The starting design is a 91-residue, lysine-rich helical minibinder, and it has no well-defined way of sitting on its target, glucosamine 6-phosphate N-acetyltransferase from Mucorineae fungi. Every structure and outcome here reflects a computer prediction of the interface, and none comes from an experiment.

Target sequence: MSNSRSIQITQLTNKTISKEHLNQLVCLVQQQLSSSTTKESVLAALSSTQSVILGAFSDDILVGTASLVYSHCVTGTRVHIEDVVVDSEQRGKGIGTYLINETIDRAKKLQAKSIDLTSRPDREAANKLYRKLGFVQRETNVYRYASP

Starting binder: SRAKKAIKKLLKLLKKKKLKNPYNYYKFIMRYARKNGLKRVKKAARKFFAAVADSGSSPEEIQKKVIRKFKKVLASADDDDDDGKKKKKKK

The predicted pose of the binder on its target:
């Protein structure tokens, strides 16, 4: 008998997130994305009015997250997808696809002029997924301020 | 009992695991508890995770804490053929 439970994608907010789910989100991000992440930084992101933090759940366990960050720029509404992570033990099950499709759907509802993300060249599986889902590599420069 | 057997097996599995953080133990235990219908184990896993999620404990300390927690759960299963209130009512 196969496991028939589906992955549930839901928005996480500072007002609705349980302490258990908050701890899971902090741990998932610390483990898979940035060890410097704190509960305070996660709560700040959950409180932002222009960020939509998504959680992917399997049997009440957080197995992935993605963030949609948007800005109403003078040239139109722009969406960036940030902080995409899938629990390493749960990869290969389409969780990344579910998360990214949800962010795209929400960006369309925001009437976004553009939906962008950045990804390191060595993230081969993620980059393949983004191309499969319709993202194209842009020919543009990305600059980072060297000494904030 | 069936619950006692399942908790003994869980404890053996936890002793073999060398996971880096409490979240990995929490995920494993919650999935195990769900597959085996073990409400008491789910409750204990939540309490374990709440106690250690922010602790900064080493992997070794985390493993010791999870083993200690579930040894107590097993002992309660051994000492408890029914809930304590119900057992007290009949000698």
């Amino acid at each position: 008998m196969s496991n028939s439970r589906s992955i549930q994608i839901t928005q996480l907010t500072n007002k609705t997130i349980s302490k258990e789910h908050l701890n899971q989100l902090v741990c998932l991000v610390q483990q898979q994305l940035s060890s410097s992440t704190t509960k305070e930084s996660v709560l700040a992101a959950l409180s932002s009015t222009q960020s939509v933090i998504l959680g992917a759940f399997s049997d009440d366990i957080l197995v992935g997250t993605a963030s949609l960050v948007y800005s109403h720029c003078v040239t139109g509404t722009r969406v960036h997808i940030e902080d995409v992570v899938v629990d390493s033990e749960q990869r290969g099950k389409g969780i990344g696809t579910y998360l990214i499709n949800e962010t795209i759907d929400r960006a369309k509802k925001l009437q976004a002029k553009s939906i962008d993300l950045t990804s390191r060249p060595d993230r081969e599986a993620a980059n393949k997924l983004y191309r499969k889902l319709g993202f194209v590599q842009r020919e543009t420069n990305v600059y980072r301020y060297a000494s904030p | 009992s069936r619950a006692k057997k399942a908790i003994k097996k869980l404890l053996k599995l936890l002793k073999k695991k060398k996971l880096k953080n409490p979240y990995n133990y929490y995920k494993f235990i919650m999935r195990y508890a769900r597959k085996n219908g073990l409400k008491r184990v789910k409750k204990a896993a939540r309490k374990f995770f709440a106690a250690v999620a922010d602790s900064g404990s080493s992997p070794e300390e985390i493993q010791k804490k999870v083993i200690r927690k579930f040894k107590k759960v097993l002992a309660s299963a051994d000492d408890d053929d029914d809930d304590g209130k119900k057992k007290k009512k009949k000698k």

Each trial makes one or two swaps in the current lead, the best binder so far, and is compared with it.

In trial 1, is the variant with Y23V and A53P an improvement or a regression over the starting design?

Result: A predicted regression. Valine replaces an aromatic ring in the binder's second helix, and proline restricts the backbone of a binder loop. Neither version settles on the target, so contacts cannot explain the decline or assign it to one swap.

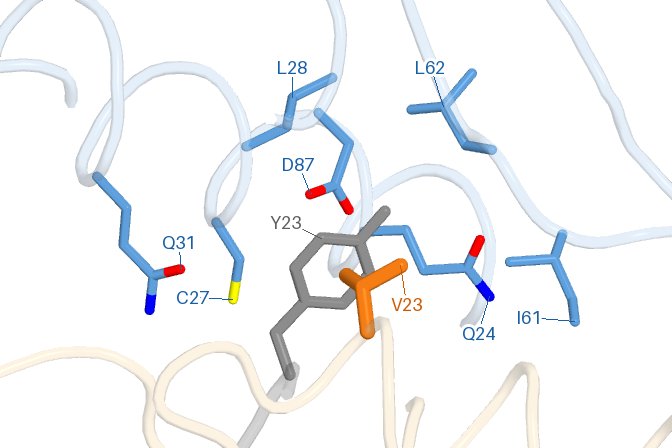
Y23V is shown near target Gln24, Cys27 and Leu28, with the old side chain in gray, the new one in orange and the target's residues in blue. In every panel, a dashed line is a polar contact in that particular model; the description keeps to bonds found in a majority of the models.

Is M30F, in trial 2, affinity-enhancing, affinity-reducing or affinity-neutral?

Result: Affinity-neutral, as modelled. A flexible methionine in the binder's second helix becomes a rigid ring, and the binder's placement remains uncertain. The starting design stays the current lead.

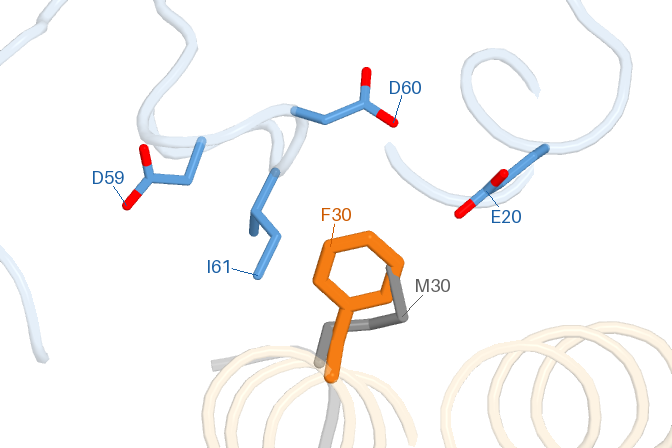
M30F is shown with target Glu20, Asp59, Asp60 and Ile61.

If R46K and F49Y are made together in trial 3, does binding suffer?

Result: Yes, it is predicted to suffer. Both swaps lie in the binder's third helix, where one keeps a positive charge and the other adds a hydroxyl to a ring. There is still no reliable pose from which to read a cause.

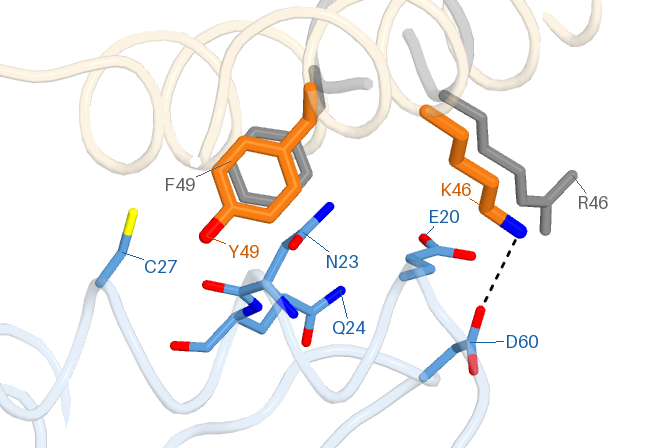
R46K and F49Y are shown with target Glu20, Asn23, Gln24, Cys27 and Asp60.

Does trial 4, which pairs Y23T with F49H, compromise binding?

Result: Yes, computed binding is compromised. Two large aromatic side chains on the binder give way to smaller, more polar ones. Losing nonpolar surface may be the cost, but no dependable contacts are available to confirm it.

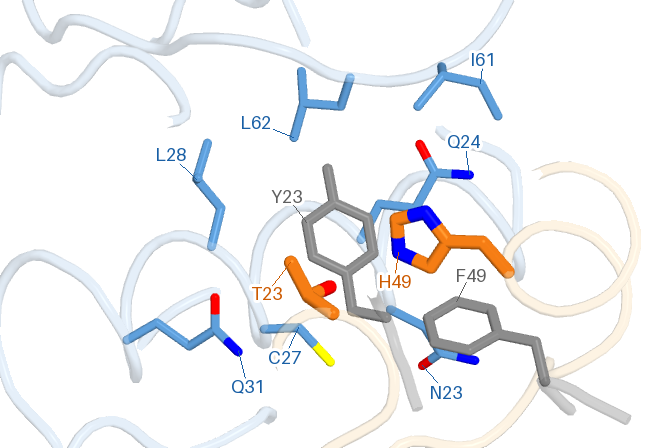
Y23T and F49H are shown with target Asn23, Gln24, Cys27, Leu28 and Gln31.

How would you describe the impact of F49N on binding in trial 5?

Result: Negative, most likely, going by the prediction. The binder remains unsettled, but this swap comes alone, so the decline belongs to position 49. Together with the two preceding trials, it suggests that a nonpolar ring suits this spot better than a polar side chain.

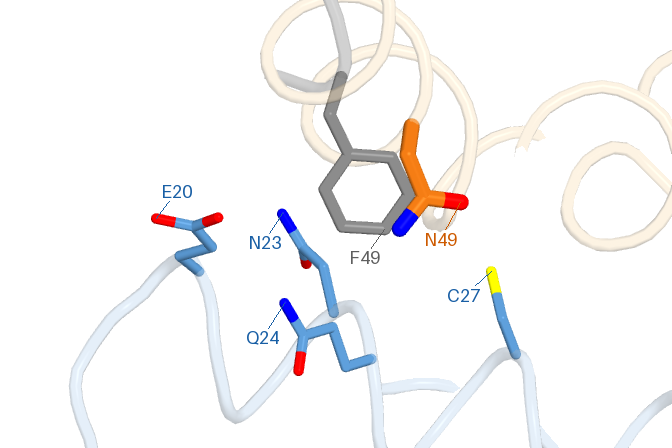
F49N is shown with target Glu20, Asn23, Gln24 and Cys27.

In trial 6, is Y23F a step forward or a step back from the current lead?

Result: A predicted step forward. Removing one hydroxyl gives the binder a definite place on the target. Its Phe23 lies against Gln24, Cys27 and Leu28 of a target helix and reaches Ile61 and Leu62 on a strand. This patch is largely nonpolar, so a plain ring probably fits where tyrosine would have to bury a hydroxyl at the expense of its bonds to water. Y23F joins the current lead.

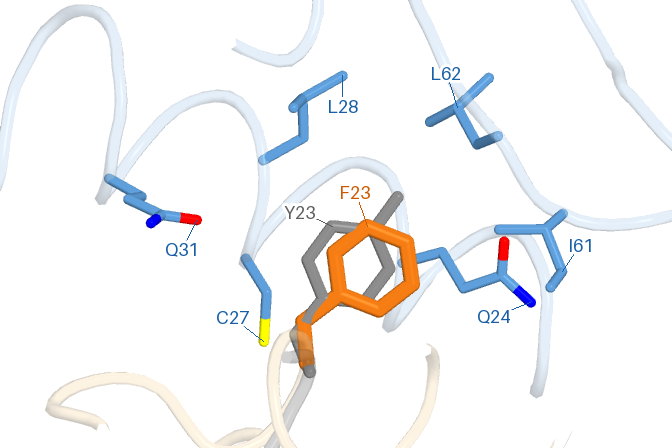
Y23F is shown with target Gln24, Cys27, Leu28, Ile61 and Leu62.

How would you categorise the effect on affinity of N24D with R34Y, in trial 7?

Result: Affinity-enhancing, by prediction. Both swaps are in the binder's second helix. Its Asn24 only grazes target Gln31, and Asp24 makes no lasting contact. Binder Arg34 forms a salt bridge with target Asp59, whereas Tyr34 gives up that charge pair and rests against both Asp59 and Asp60 in the target's loop.

Other contacts shift too. Binder Asn21 moves its hydrogen bond from the backbone of target Cys27 to Gln31, while binder Tyr26 gains contact with target Gln24, and binder Arg31 with target Ile61. The broader fit may outweigh the lost salt bridge, though neither swap can take the credit alone. Both are carried forward.

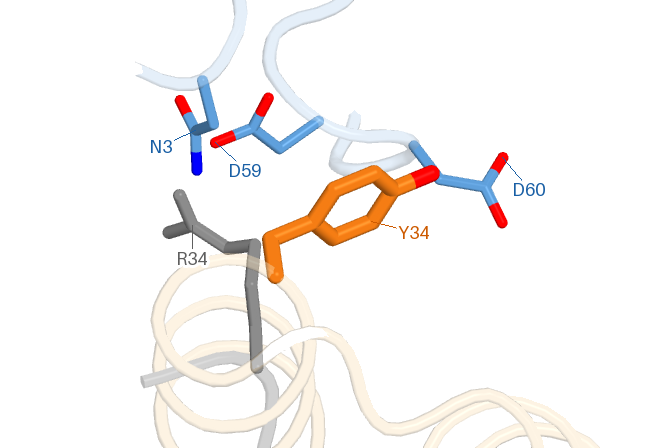
R34Y is shown with target Asn3, Asp59 and Asp60.

Would binding suffer from N21R and F49N, the swaps in trial 8?

Result: Yes, and severely in the prediction. In the current lead, the binder's loop residue Asn21 hydrogen-bonds to target Gln31, and its Phe49 covers target Asn23, Gln24 and Cys27. With a long, charged arginine at the first position and a small amide at the second, the binder loses its defined placement. F49N is already unfavorable alone in trial 5, so it probably contributes, while the share due to N21R is unknown.

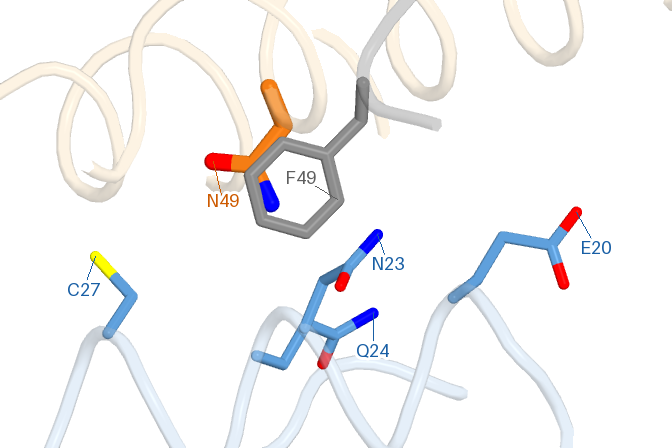
F49N is shown with target Glu20, Asn23, Gln24 and Cys27.

Is binding compromised by F23P in trial 9?

Result: Yes, modelled binding is badly compromised. In the current lead, binder Phe23 spans target Gln24, Cys27, Leu28 and Gln31, but the proline variant has no trustworthy pose. Proline offers far less surface and constrains the backbone near the start of the binder's second helix. Either could matter, and a collapse from one swap suggests that this position anchors the interface.

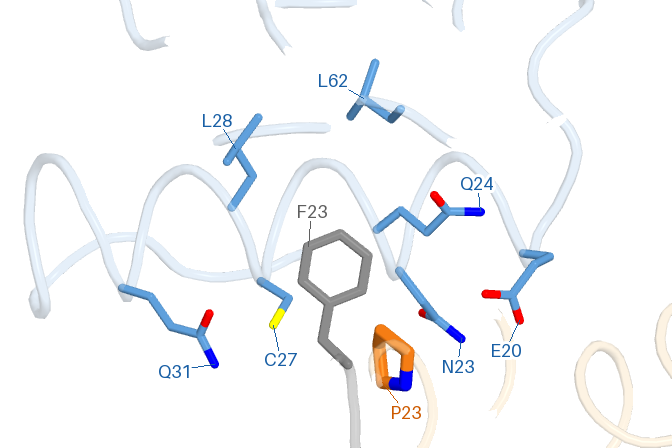
F23P is shown with target Gln24, Cys27, Leu28 and Gln31.

What impact do N21T and F23I have on binding in trial 10?

Result: Probably a negative one, as computed. Binder Thr21 just brushes target Gln31, losing the hydrogen bond that asparagine makes. Binder Ile23 keeps only target Cys27 from the patch that phenylalanine covers, which suggests that a branched nonpolar side chain cannot stand in for a flat ring. Binder Arg31 gains a hydrogen bond to target Ser58 and a salt bridge to Asp59, but these evidently do not make up for the paired losses.

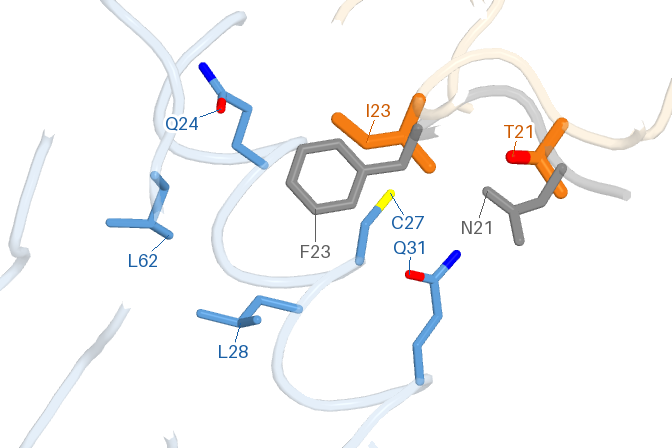
N21T and F23I are shown with target Gln24, Cys27, Leu28 and Gln31.

Is the F23W variant of trial 11 an improvement or a regression over the current lead?

Result: A regression in predicted binding. Binder Trp23 still meets target Gln24, Cys27 and Gln31, but it loses Leu28. The larger double ring may be unable to sit as snugly against that leucine. Since tyrosine also fares worse than phenylalanine here, the patch seems to select for size and low polarity as well as aromatic character.

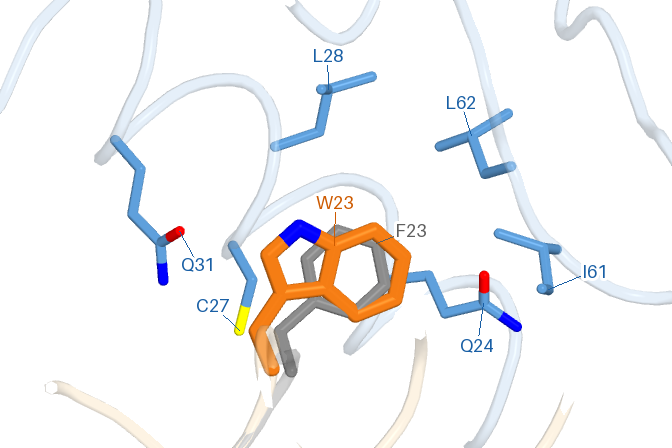
F23W is shown with target Gln24, Cys27, Leu28 and Gln31.

In trial 12, do K27H and F49V together enhance affinity, reduce it or leave it alone?

Result: They sharply reduce predicted affinity. Binder Lys27, in the second helix, uses its hydrocarbon stem against target Ile61 and its charged tip in a salt bridge with target Asp87. Histidine is shorter and mostly uncharged, while valine at binder position 49 offers much less surface to the target helix than phenylalanine. The binder no longer holds a clear position, and either swap or both could be responsible.

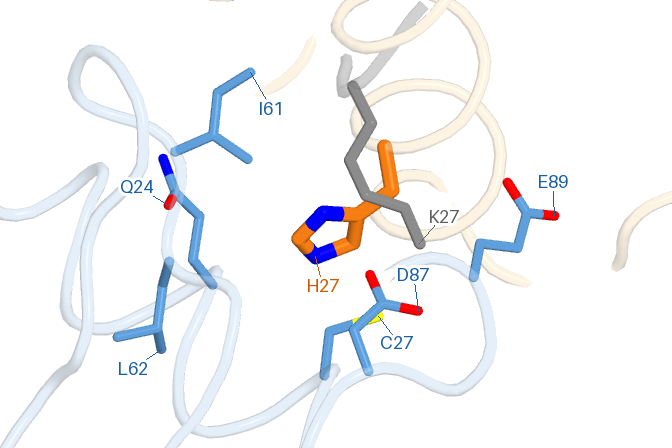
K27H is shown with target Ile61, Leu62, Asp87 and Glu89.

If Y26F is made in trial 13, does binding to the target suffer?

Result: No, it is expected to improve. Tyr26, in the binder's second helix, touches target Gln24, and Phe26 keeps that contact while adding Glu20. Both target residues are polar at their tips but have hydrocarbon stems, and a ring without a hydroxyl may settle against these more easily. Y26F enters the current lead.

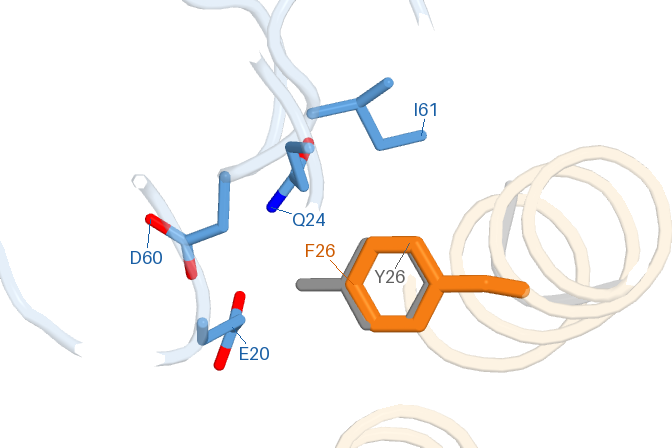
Y26F is shown with target Glu20, Gln24, Asp60 and Ile61.

Does the pairing of A53V and F70I in trial 14 compromise binding?

Result: It does not; it strengthens predicted binding. Binder position 53 sits in a loop and touches target Asn23 as either alanine or valine. Position 70, in the binder's fourth helix, has no consistent target contact before or after. Valine might fill the space better, or isoleucine might alter the binder's internal packing, but the unchanged contacts do not explain the gain. Both swaps are kept.

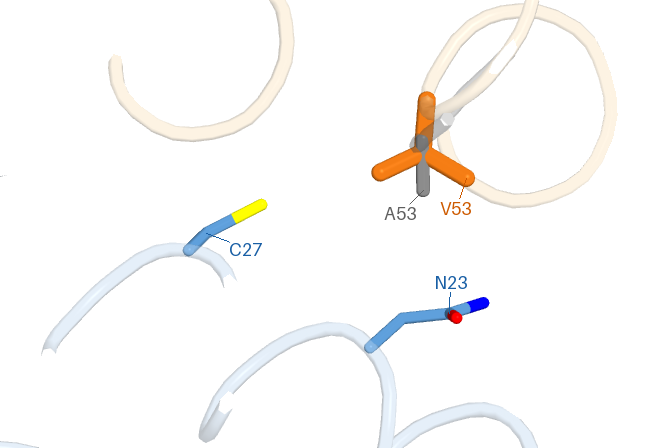
A53V is shown with target Asn23 and Cys27.

How would you describe the impact of K27R and D54L in trial 15?

Result: Strongly negative, according to the prediction. In the current lead, binder Lys27 lies against target Ile61 and pairs with Asp87, while the binder's loop residue Asp54 pairs with target Lys39. Arginine keeps the positive charge in a bulkier form, and leucine removes the negative charge altogether. The variant has no reliable placement. Losing the bridge to Lys39 is a plausible cause, but a poor fit for arginine cannot be excluded.

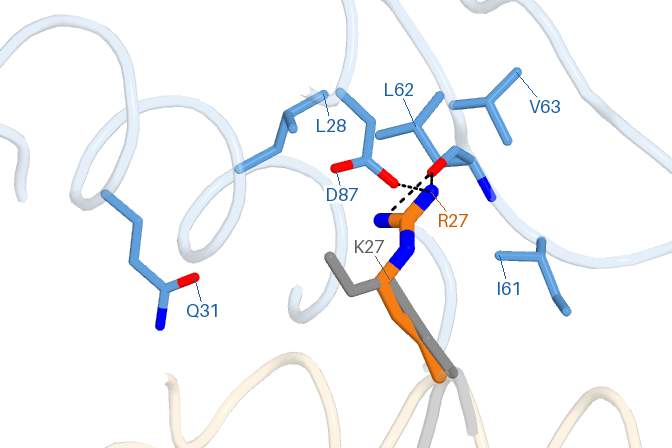
K27R is shown with target Ile61, Leu62, Val63 and Asp87.

In trial 16, is R46K an improvement or a regression over the current lead?

Result: Neither; it is predicted to perform on par. Arg46, in the binder's third helix, forms salt bridges with target Glu20 and Asp60. Lys46 touches both but bridges only to Asp60, so one charge pair may be enough here. This also hints that F49Y is the costly swap in trial 3, although that trial uses a different background. The current lead keeps its arginine.

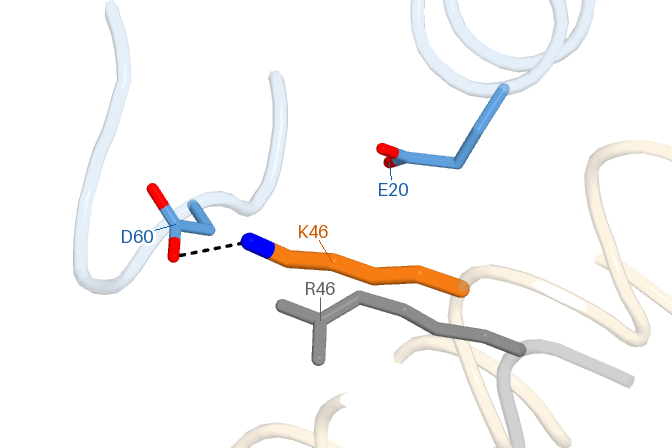
R46K is shown with target Glu20 and Asp60.

The best design overall is the one from trial 14, carrying Y23F, N24D, Y26F, R34Y, A53V and F70I. Its predicted binding is far better than that of the starting design, and its modelled interface is well defined.

Final binder: SRAKKAIKKLLKLLKKKKLKNPFDYFKFIMRYAYKNGLKRVKKAARKFFAAVVDSGSSPEEIQKKVIRKIKKVLASADDDDDDGKKKKKKK

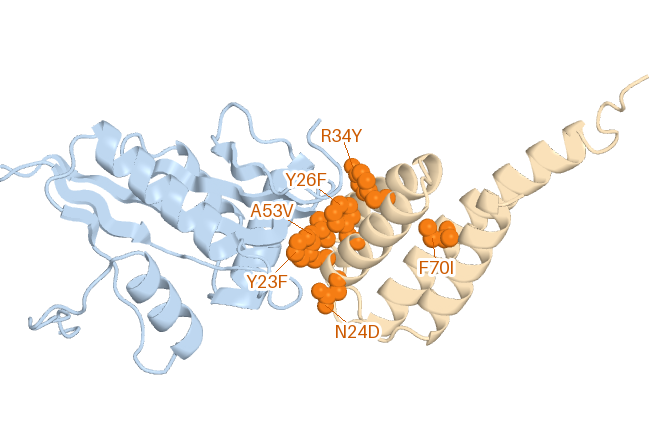
The whole final complex is shown with the target in pale blue, the binder in pale orange and the side chains that differ from the start as orange spheres.

For this target, the predictions favor a binder that lays plain aromatic rings along the helix running from Glu20 to Gln31. Binder Phe23 covers target Gln24, Cys27, Leu28 and Gln31, binder Phe26 meets Glu20 and Gln24, and binder Phe49 covers Asn23, Gln24 and Cys27. Beside these rings, binder Val53 touches target Asn23, while the binder's Lys27, Met30 and Arg31 lie against target Ile61.

Around this core, the favored design has matched polar partners. Binder Asn21 hydrogen-bonds to target Gln31, and binder Tyr34 rests on the target's Asp59 and Asp60, with a hydrogen bond to the latter. Binder Lys27 pairs with target Asp87, and binder Asp54 with target Lys39. Binder position 46 faces target Glu20 and Asp60 and accepts either arginine or lysine.

The predictions argue against tyrosine at binder positions 23 and 26, proline or tryptophan at 23, and asparagine at 49. They also discourage the other replacements tried at 23 and 49, and disturbing Asn21, Lys27 or Asp54, though that evidence comes only from paired swaps.